Designing a nanobody against a Treponema peruense DUF4406 protein

The target is a DUF4406 domain-containing protein from Treponema peruense.

Target sequence: MIDYALAYLVERASEKRKKTVYISGQITGLDEGEYKALFNKAEDVLRQFGYEPVNPATLDETENTKNWSWHDYMKRDIKLICDCDYIYLLPNWRNSKGATFEYMIADALNIPCLNIQDVQEALG

Starting nanobody, numbered sequentially rather than by an antibody scheme: QVQLVESGGGLVQAGGSLRLSCAASGFTFSSEMMAWYRQAPGKEREWVAAIGVDGSVAKYADSVKGRFTISRDNAKNTVYLQMNSLKPEDTAVYYCYVLYREKYWGQGTQVTVSA

The two are predicted to dock like this:
Amino acid sequence: MIDYALAYLVERASEKRKKTVYISGQITGLDEGEYKALFNKAEDVLRQFGYEPVNPATLDETENTKNWSWHDYMKRDIKLICDCDYIYLLPNWRNSKGATFEYMIADALNIPCLNIQDVQEALG
Amino acid sequence: QVQLVESGGGLVQAGGSLRLSCAASGFTFSSEMMAWYRQAPGKEREWVAAIGVDGSVAKYADSVKGRFTISRDNAKNTVYLQMNSLKPEDTAVYYCYVLYREKYWGQGTQVTVSA
Repeated sequence: MIDYALAYLVERASEKRKKTVYISGQITGLDEGEYKALFNKAEDVLRQFGYEPVNPATLDETENTKNWSWHDYMKRDIKLICDCDYIYLLPNWRNSKGATFEYMIADALNIPCLNIQDVQEALG
Repeated sequence: QVQLVESGGGLVQAGGSLRLSCAASGFTFSSEMMAWYRQAPGKEREWVAAIGVDGSVAKYADSVKGRFTISRDNAKNTVYLQMNSLKPEDTAVYYCYVLYREKYWGQGTQVTVSA
């Protein structure tokens, strides 16, 4: 009895939390300033709309990624995607092998692609 | 099951005003952004306005800035579009929109602005 009522209340509280959005886009082939500006702009707009962005471009500043291979980044990023409610694809995502894989993984996991017109127009 | 039901459309003279409503159900309304789109005969559906989850942020297409206001009432699960200074080129079917696991559209409400 109590465990069912508690589970219901936890689900209700969880449903009212901010939805999380993984930001996916091109990093390789752009200068650090270029890709960070794009990822951070998307992050700012997502926060303004009331979402909780997950910005992989800024996680490198808080993690020791010095010796990471491409596969280390992909493993971390896949784990982040699995825990997000949505994925947001930057306009340049098709130029990126990593972002293309992230989209395919999100699609396979039924994690929808969030489309906020302001983010698209601002980046576009 | 997600449902979006628009209302408030009609015939109005240029310079007039209309207020559209969209009643939403079947999802946690207060956790999702909402938008309005419109489609004129023979044209592609175009974005009009979007509003964040708590109503504090709103954005507009350039063609409607200063004339249209999007708002929401999370207690009533309703999103609104106040349309002022209407022009004949605003004539279209207006659609309410949400992304919740997939894209959902309302049935649309016709707005006709006569010269």

Every structure and outcome here reflects a computed prediction of the interface, not a laboratory measurement.

1. E32R+G52R+Y100R+R101G scores far below the starting design, which remains the current lead. In the binder's CDR1, Glu32 forms a salt bridge with target Lys19 and a hydrogen bond with target Tyr86, so arginine there plausibly turns attraction into repulsion. Binder Gly52, Tyr100 and Arg101 only graze the target. The variant has no reliable placement, and the loss cannot be assigned to any one mutation.

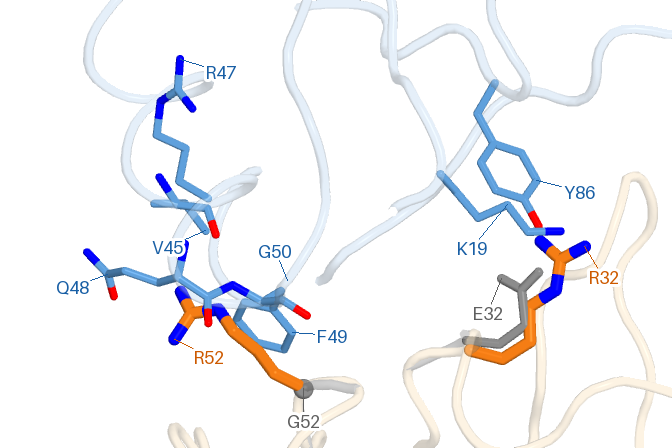
E32R and G52R are overlaid on the earlier pose near target Lys19, Phe49 and Tyr86, with old side chains gray, new ones orange and target residues blue. Dashes in these pictures mark polar contacts in a single prediction; the text goes by what most predictions agree on, which may be fewer bonds.

2. E32R+A50I+I51V+V53I also scores far below the current lead. Besides giving up the same salt bridge, it alters CDR2, where Ala50 rests on target Phe49, Ile51 brushes that ring, and Val53 lies against target Gly50. Charge repulsion or crowding could explain why no dependable complex is predicted.

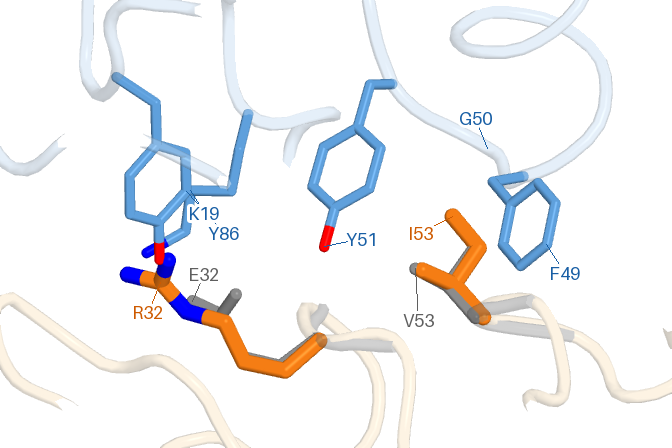
E32R and V53I are overlaid on the earlier pose near target Lys19, Phe49, Gly50 and Tyr86.

3. E32Y+K59R scores above the current lead, and both mutations are carried forward. Binder Tyr32 packs against target Lys19 and Tyr86 without the glutamate's polar bonds, so the salt bridge is dispensable here. In CDR2, Lys59 lay against target Phe49 and Asp118; Arg59 meets Phe49 and Ala122 and hydrogen-bonds to Gln48. Binder Tyr100 also gains a backbone hydrogen bond to target Tyr86. Aromatic packing, arginine's longer reach, or both may account for the gain.

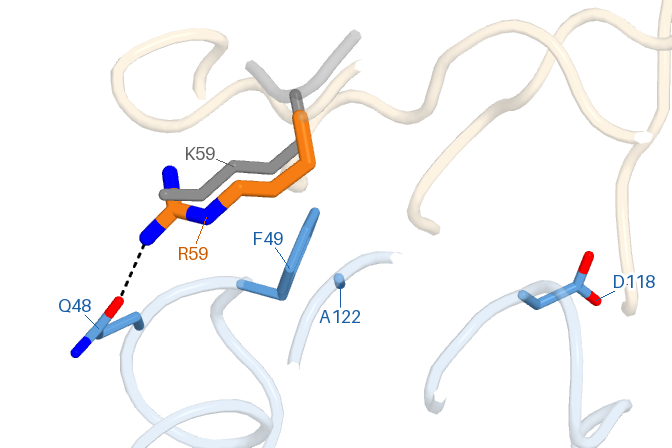
K59R is shown with target Gln48, Phe49, Asp118 and Ala122.

4. E102R scores about level with the current lead and is not kept. Neither glutamate nor arginine at this CDR3 position stays in contact with the target, which probably explains why reversing the charge matters so little.

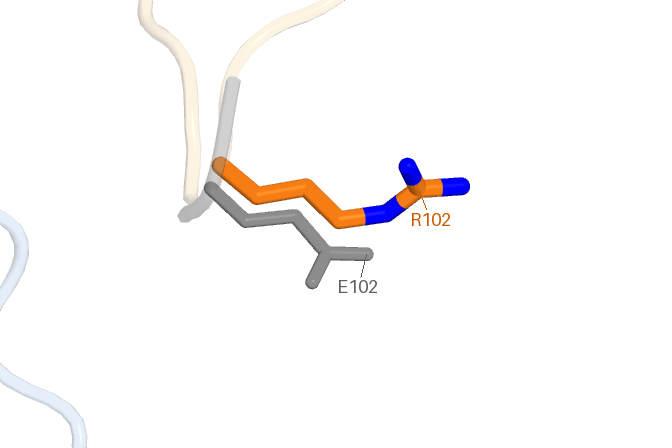
E102R is shown with no target residue near enough to draw.

5. With S31N+I51L+L99F+Y100F, the design scores far below the current lead. Binder Leu99, in CDR3, nestles against target Tyr86, Pro112 and Leu114, and both it and Tyr100 make backbone hydrogen bonds to Tyr86. A rigid ring may fit poorly in leucine's place. However, binder Ser31, which bonds to the backbone of target Glu15, changes too, and the variant's position is too uncertain to reveal new contacts.

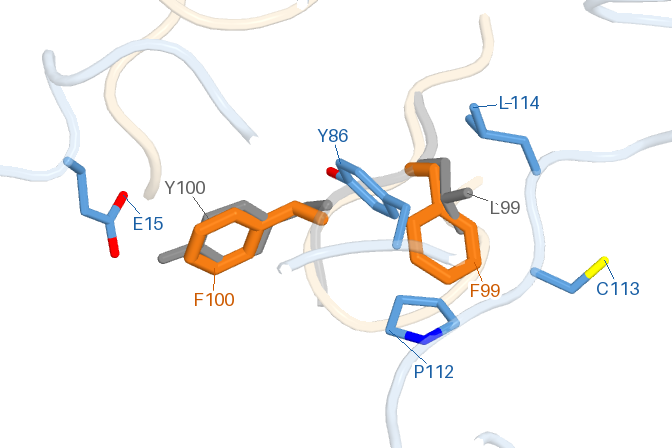
L99F and Y100F are superimposed on the earlier pose beside target Tyr86, Pro112 and Leu114.

6. Y32I+G52W scores far below the current lead, with no convincing binding arrangement. The binder loses the ring that lies against target Lys19 and Tyr86, while Gly52, which skims target Phe49, acquires a very large side chain. Lost packing and a steric clash are both reasonable explanations.

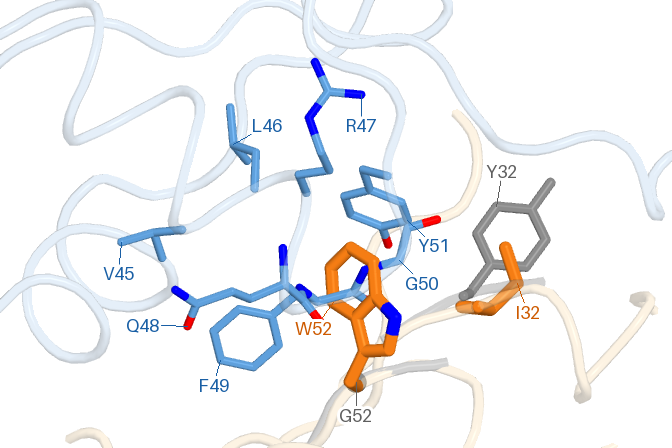
Y32I and G52W are overlaid on the earlier pose near target Gln48, Phe49, Gly50 and Tyr51.

7. V53A, on its own, scores far below the current lead. Binder Val53 shares a backbone-to-backbone hydrogen bond with target Phe49 and fits against the loop residues Gly50 and Tyr51. Alanine could make the same bond, yet the variant cannot be placed reliably. This suggests that the branched side chain supplies packing that holds the backbones together.

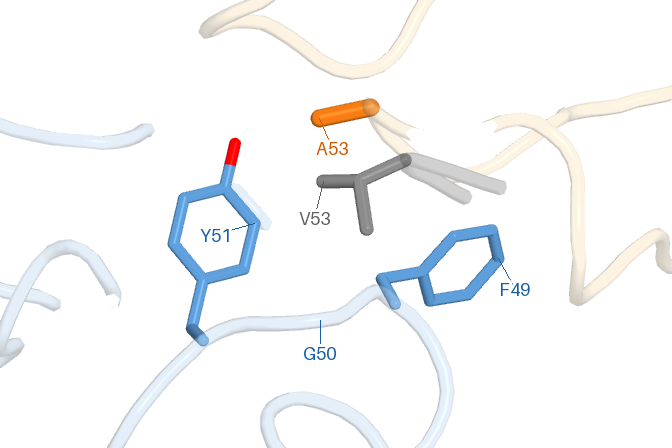
V53A is shown beside target Phe49, Gly50 and Tyr51.

8. The L99R variant scores far below the current lead and has no trustworthy pose. Leucine suits the largely nonpolar patch of target Tyr86, Pro112 and Leu114. Arginine would bring a longer side chain and a strongly hydrated charge into that patch, a likely mismatch in both shape and chemistry.

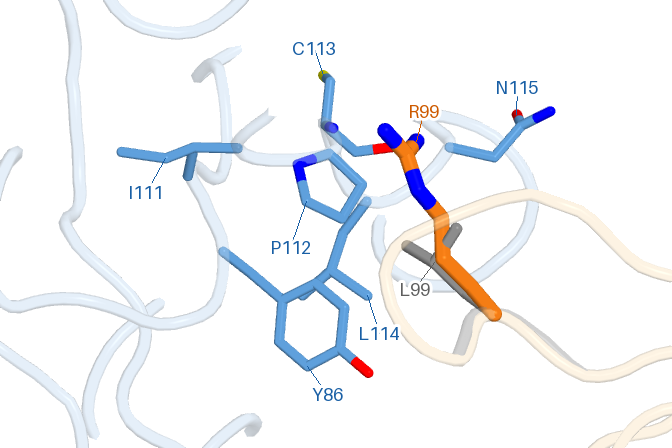
L99R is superimposed on the earlier pose among target Tyr86, Pro112 and Leu114.

9. A50D scores far below the current lead. The methyl group of binder Ala50 sits against Phe49, on a target helix, whereas the aspartate variant finds no clear placement. Burying a carboxylate beside a nonpolar ring means shedding water with little compensation, which is the probable cost.

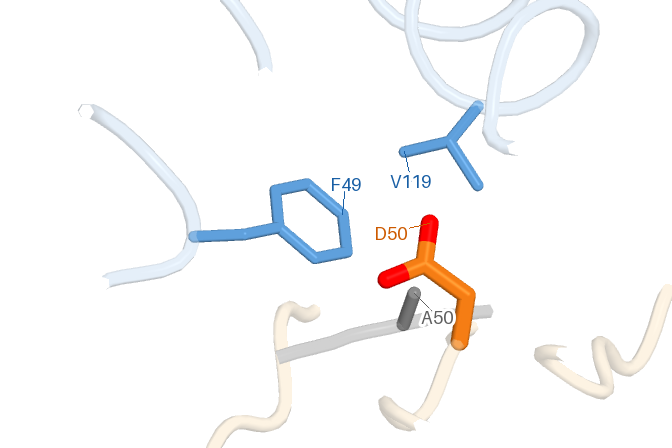
A50D is shown with target Phe49 and Val119.

10. With R101Y, the design scores far below the current lead, and the predicted complex becomes uncertain. Binder Arg101 makes only glancing contact with target Pro112, so the contacts do not explain a drop this large. A flexible, positively charged side chain may matter at this CDR3 position.

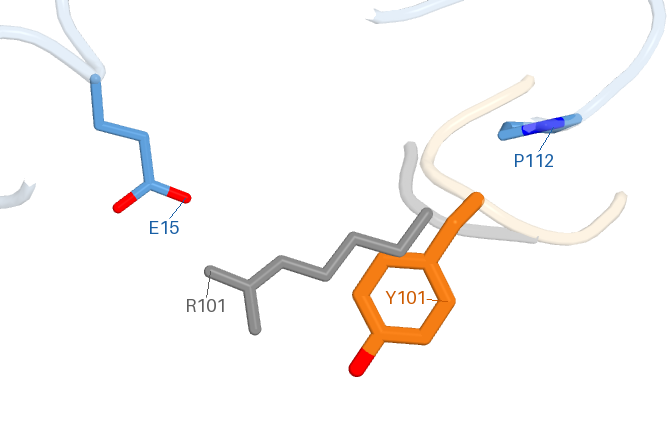
R101Y is shown with target Glu15 and Pro112.

11. Y32E+R101I scores far below the current lead and yields no dependable pose. It removes the binder's aromatic contact with target Lys19 and Tyr86, along with the arginine near target Pro112. The starting design accommodates Glu32, so step 10 casts some suspicion on losing Arg101, but the two effects are not separated.

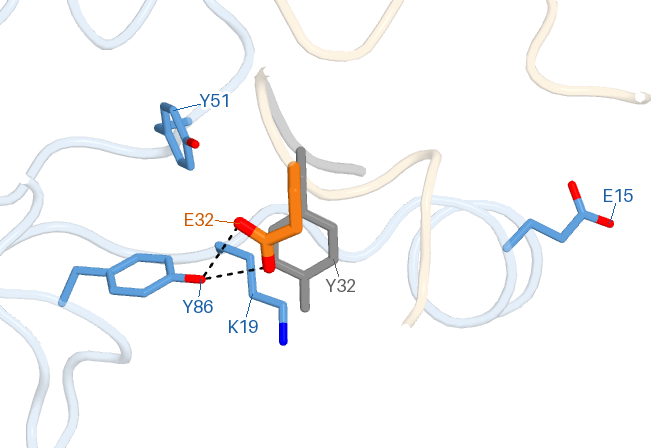
Y32E is shown among target Glu15, Lys19, Tyr51 and Tyr86.

12. T28N+S31K+L99K+R101Y scores far below the current lead. It repeats R101Y, already damaging alone, and puts a charge where binder Leu99 meets the target's nonpolar patch. In CDR1, it also replaces Thr28, which grazes target Glu15 and Lys16, and the hydrogen-bonding Ser31. Without a credible pose, little can be learned about those two mutations.

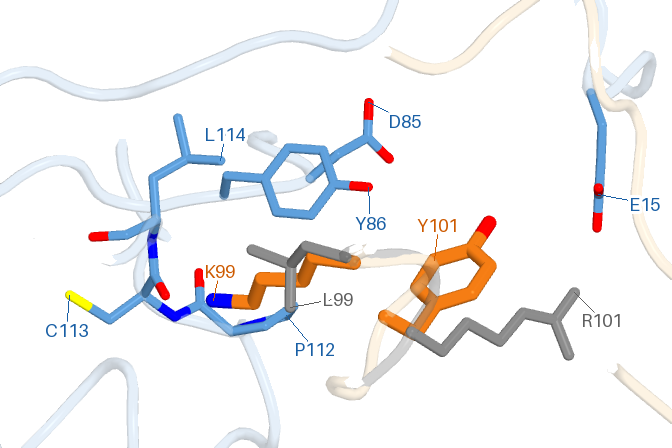
L99K and R101Y are overlaid on the earlier pose near target Tyr86, Pro112 and Leu114.

13. The single mutation Y32W scores far below the current lead. Binder Tyr32 fits against target Lys19 and Tyr86, but tryptophan leaves the binding mode unresolved. Being aromatic is evidently not enough; the larger ring system may not fit, or the missing hydroxyl may matter.

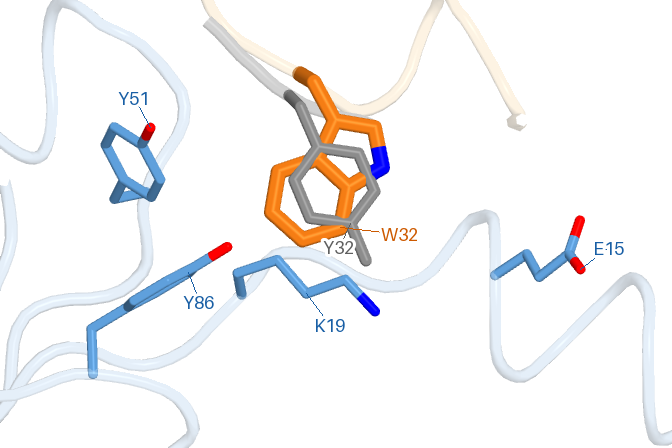
Y32W is shown beside target Glu15, Lys19, Tyr51 and Tyr86.

14. V53L+Y97R+L99W+R101K scores far below the current lead, again without a reliable placement. It disturbs binder Val53 against target Gly50 and Tyr51, binder Tyr97 against target Asp118, and binder Leu99 on its nonpolar patch. Extra bulk at positions 53 and 99 may be responsible, and the conservative R101K cannot be judged in such company.

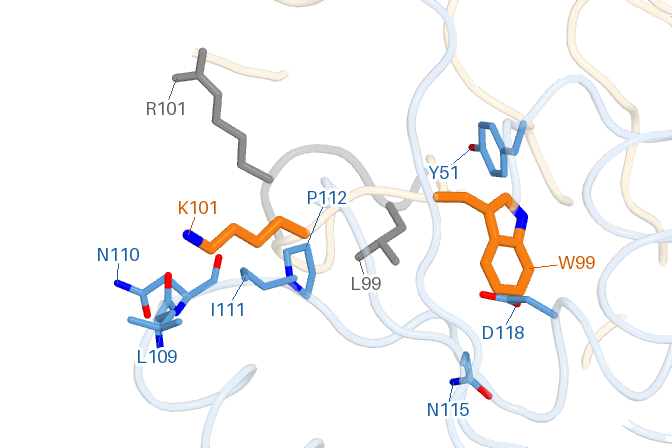
L99W and R101K are superimposed on the earlier pose near target Tyr51, Asn110 and Pro112.

15. With T28Q+Y32F+I51L+V57I, the design scores far below the current lead. Binder Tyr32 loses its hydroxyl, and Val57, which leans on target Gln48 and Phe49, grows by a carbon. Binder Thr28 and Ile51 have only marginal contacts. The old contacts do not show why such mild changes leave the pose uncertain.

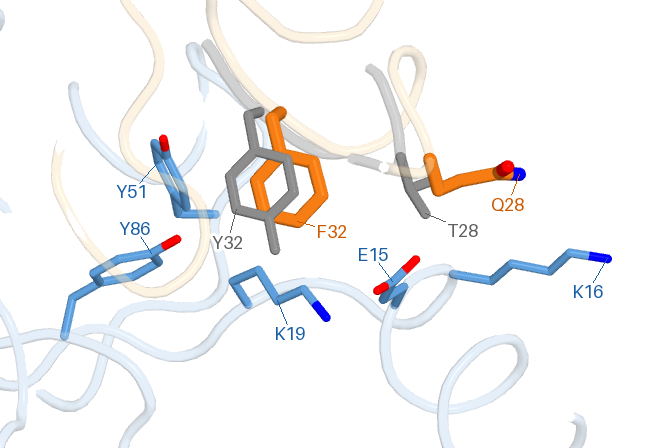
Y32F and T28Q are shown with target Glu15, Lys16, Lys19 and Tyr86.

16. Y100T scores above the current lead and is carried forward. Binder Thr100 only skims target Tyr86 and Pro112, giving up the tyrosine's backbone hydrogen bond. Binder Ser31 loses its bond to target Glu15, and Ala50 its packing against target Phe49. In exchange, binder Arg101 hydrogen-bonds to the backbone of target Asn110. The smaller residue may let CDR3 settle more favorably, although the contacts alone do not clearly explain the gain.

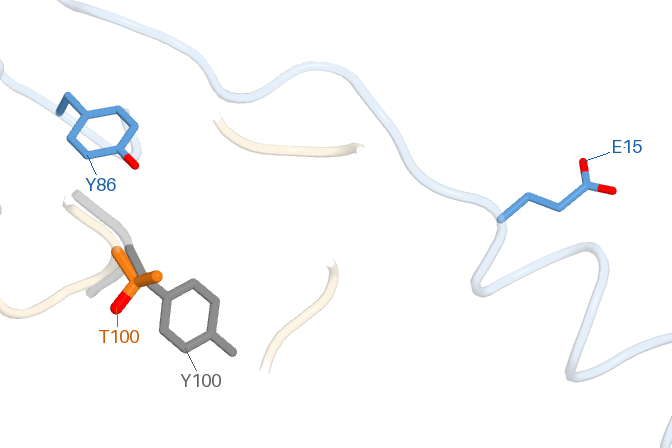
Y100T is shown with target Glu15 and Tyr86.

17. T28V+S30L+Y32H+I51Q scores far below the current lead and gives no well-defined complex. Binder Thr28 and Ser30 have no persistent target contact, and Ile51 scarcely reaches target Phe49. Replacing Tyr32 with a smaller, more polar ring against target Lys19 and Tyr86 is a plausible cause, though this step does not isolate it.

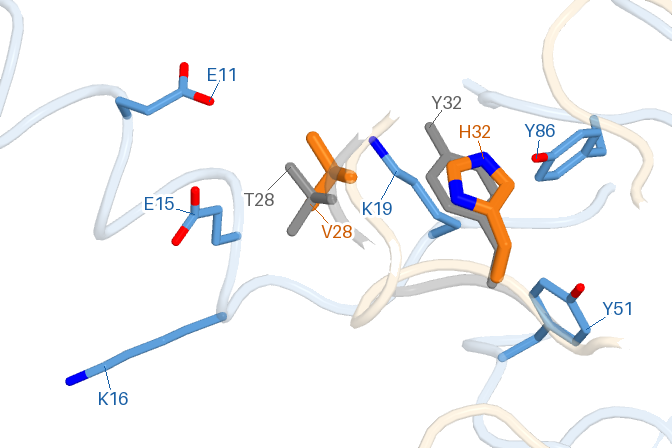
Y32H and T28V are shown near target Glu15, Lys16, Lys19 and Tyr86.

18. T28D+V53T+V57T+R101K scores above the current lead and replaces it. Binder Asp28 forms a salt bridge with target Lys16, where threonine had no lasting contact. Threonine closely matches valine's branched shape, which probably preserves the CDR2 fit. Thr53 keeps the backbone bond to target Phe49 and lies against Gly50 and Tyr51, while Thr57 retains its packing and adds a hydrogen bond to the backbone of target Gln48. Binder Lys101 maintains the bond to target Asn110, and framework Trp47 loses its contact with target Asp118. The credit belongs to the mutations as a set.

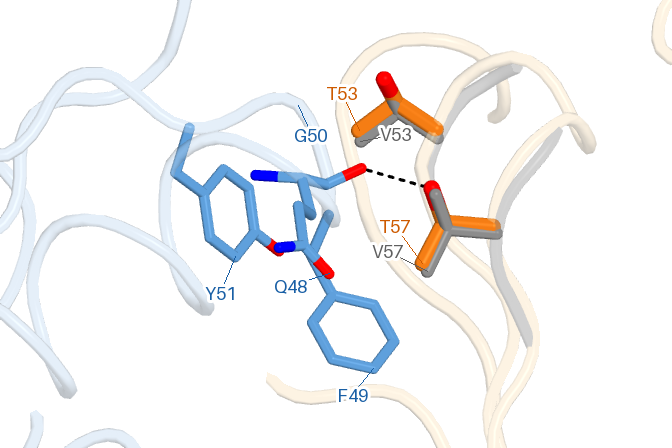
V53T and V57T are shown with target Gln48, Phe49, Gly50 and Tyr51.

The best design overall comes from step 18 and carries T28D+E32Y+V53T+V57T+K59R+Y100T+R101K. It scores far above the start, and its interface is predicted with confidence.

Final sequence: QVQLVESGGGLVQAGGSLRLSCAASGFDFSSYMMAWYRQAPGKEREWVAAIGTDGSTARYADSVKGRFTISRDNAKNTVYLQMNSLKPEDTAVYYCYVLTKEKYWGQGTQVTVSA

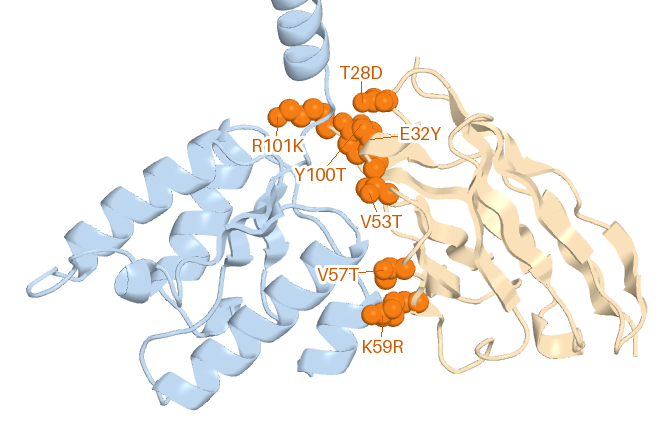
The whole final complex is shown with the target pale blue, the binder pale orange and the side chains that differ from the start as orange spheres.

The predictions favor a binder that fits closely against two target surfaces. One runs from Gln48 to Tyr51, where a helix gives way to a loop. Here binder Met33, never varied, packs against target Phe49, Tyr51 and Ile116, and the small, nonpolar Ala50 again meets Phe49 in the final model. Compact, branched valine or threonine suits binder positions 53 and 57. Arginine suits position 59, where it hydrogen-bonds to target Gln48 and, in the final model, forms a salt bridge with Asp118.

The other surface surrounds target Tyr86, on a strand. The predictions favor tyrosine at binder position 32, against target Lys19 and Tyr86, and leucine at position 99, against Tyr86, Pro112 and Leu114. Threonine is preferred to tyrosine at position 100, with arginine or lysine at 101 reaching the backbone of target Asn110. In CDR1 of the final design, Asp28 and Ser30 provide polar partners for target Lys16.

The clearest things to avoid, each shown by a single mutation, are aspartate at binder position 50, arginine at 99, alanine at 53, tryptophan at 32 and tyrosine at 101. Large residues at position 52 and aromatic ones at 99 appear only in combinations that score poorly, so that warning is less certain. Overall, predicted binding is best when the nonpolar contacts keep their shape and stay uncharged, with hydrogen bonds and complementary charges arranged around them.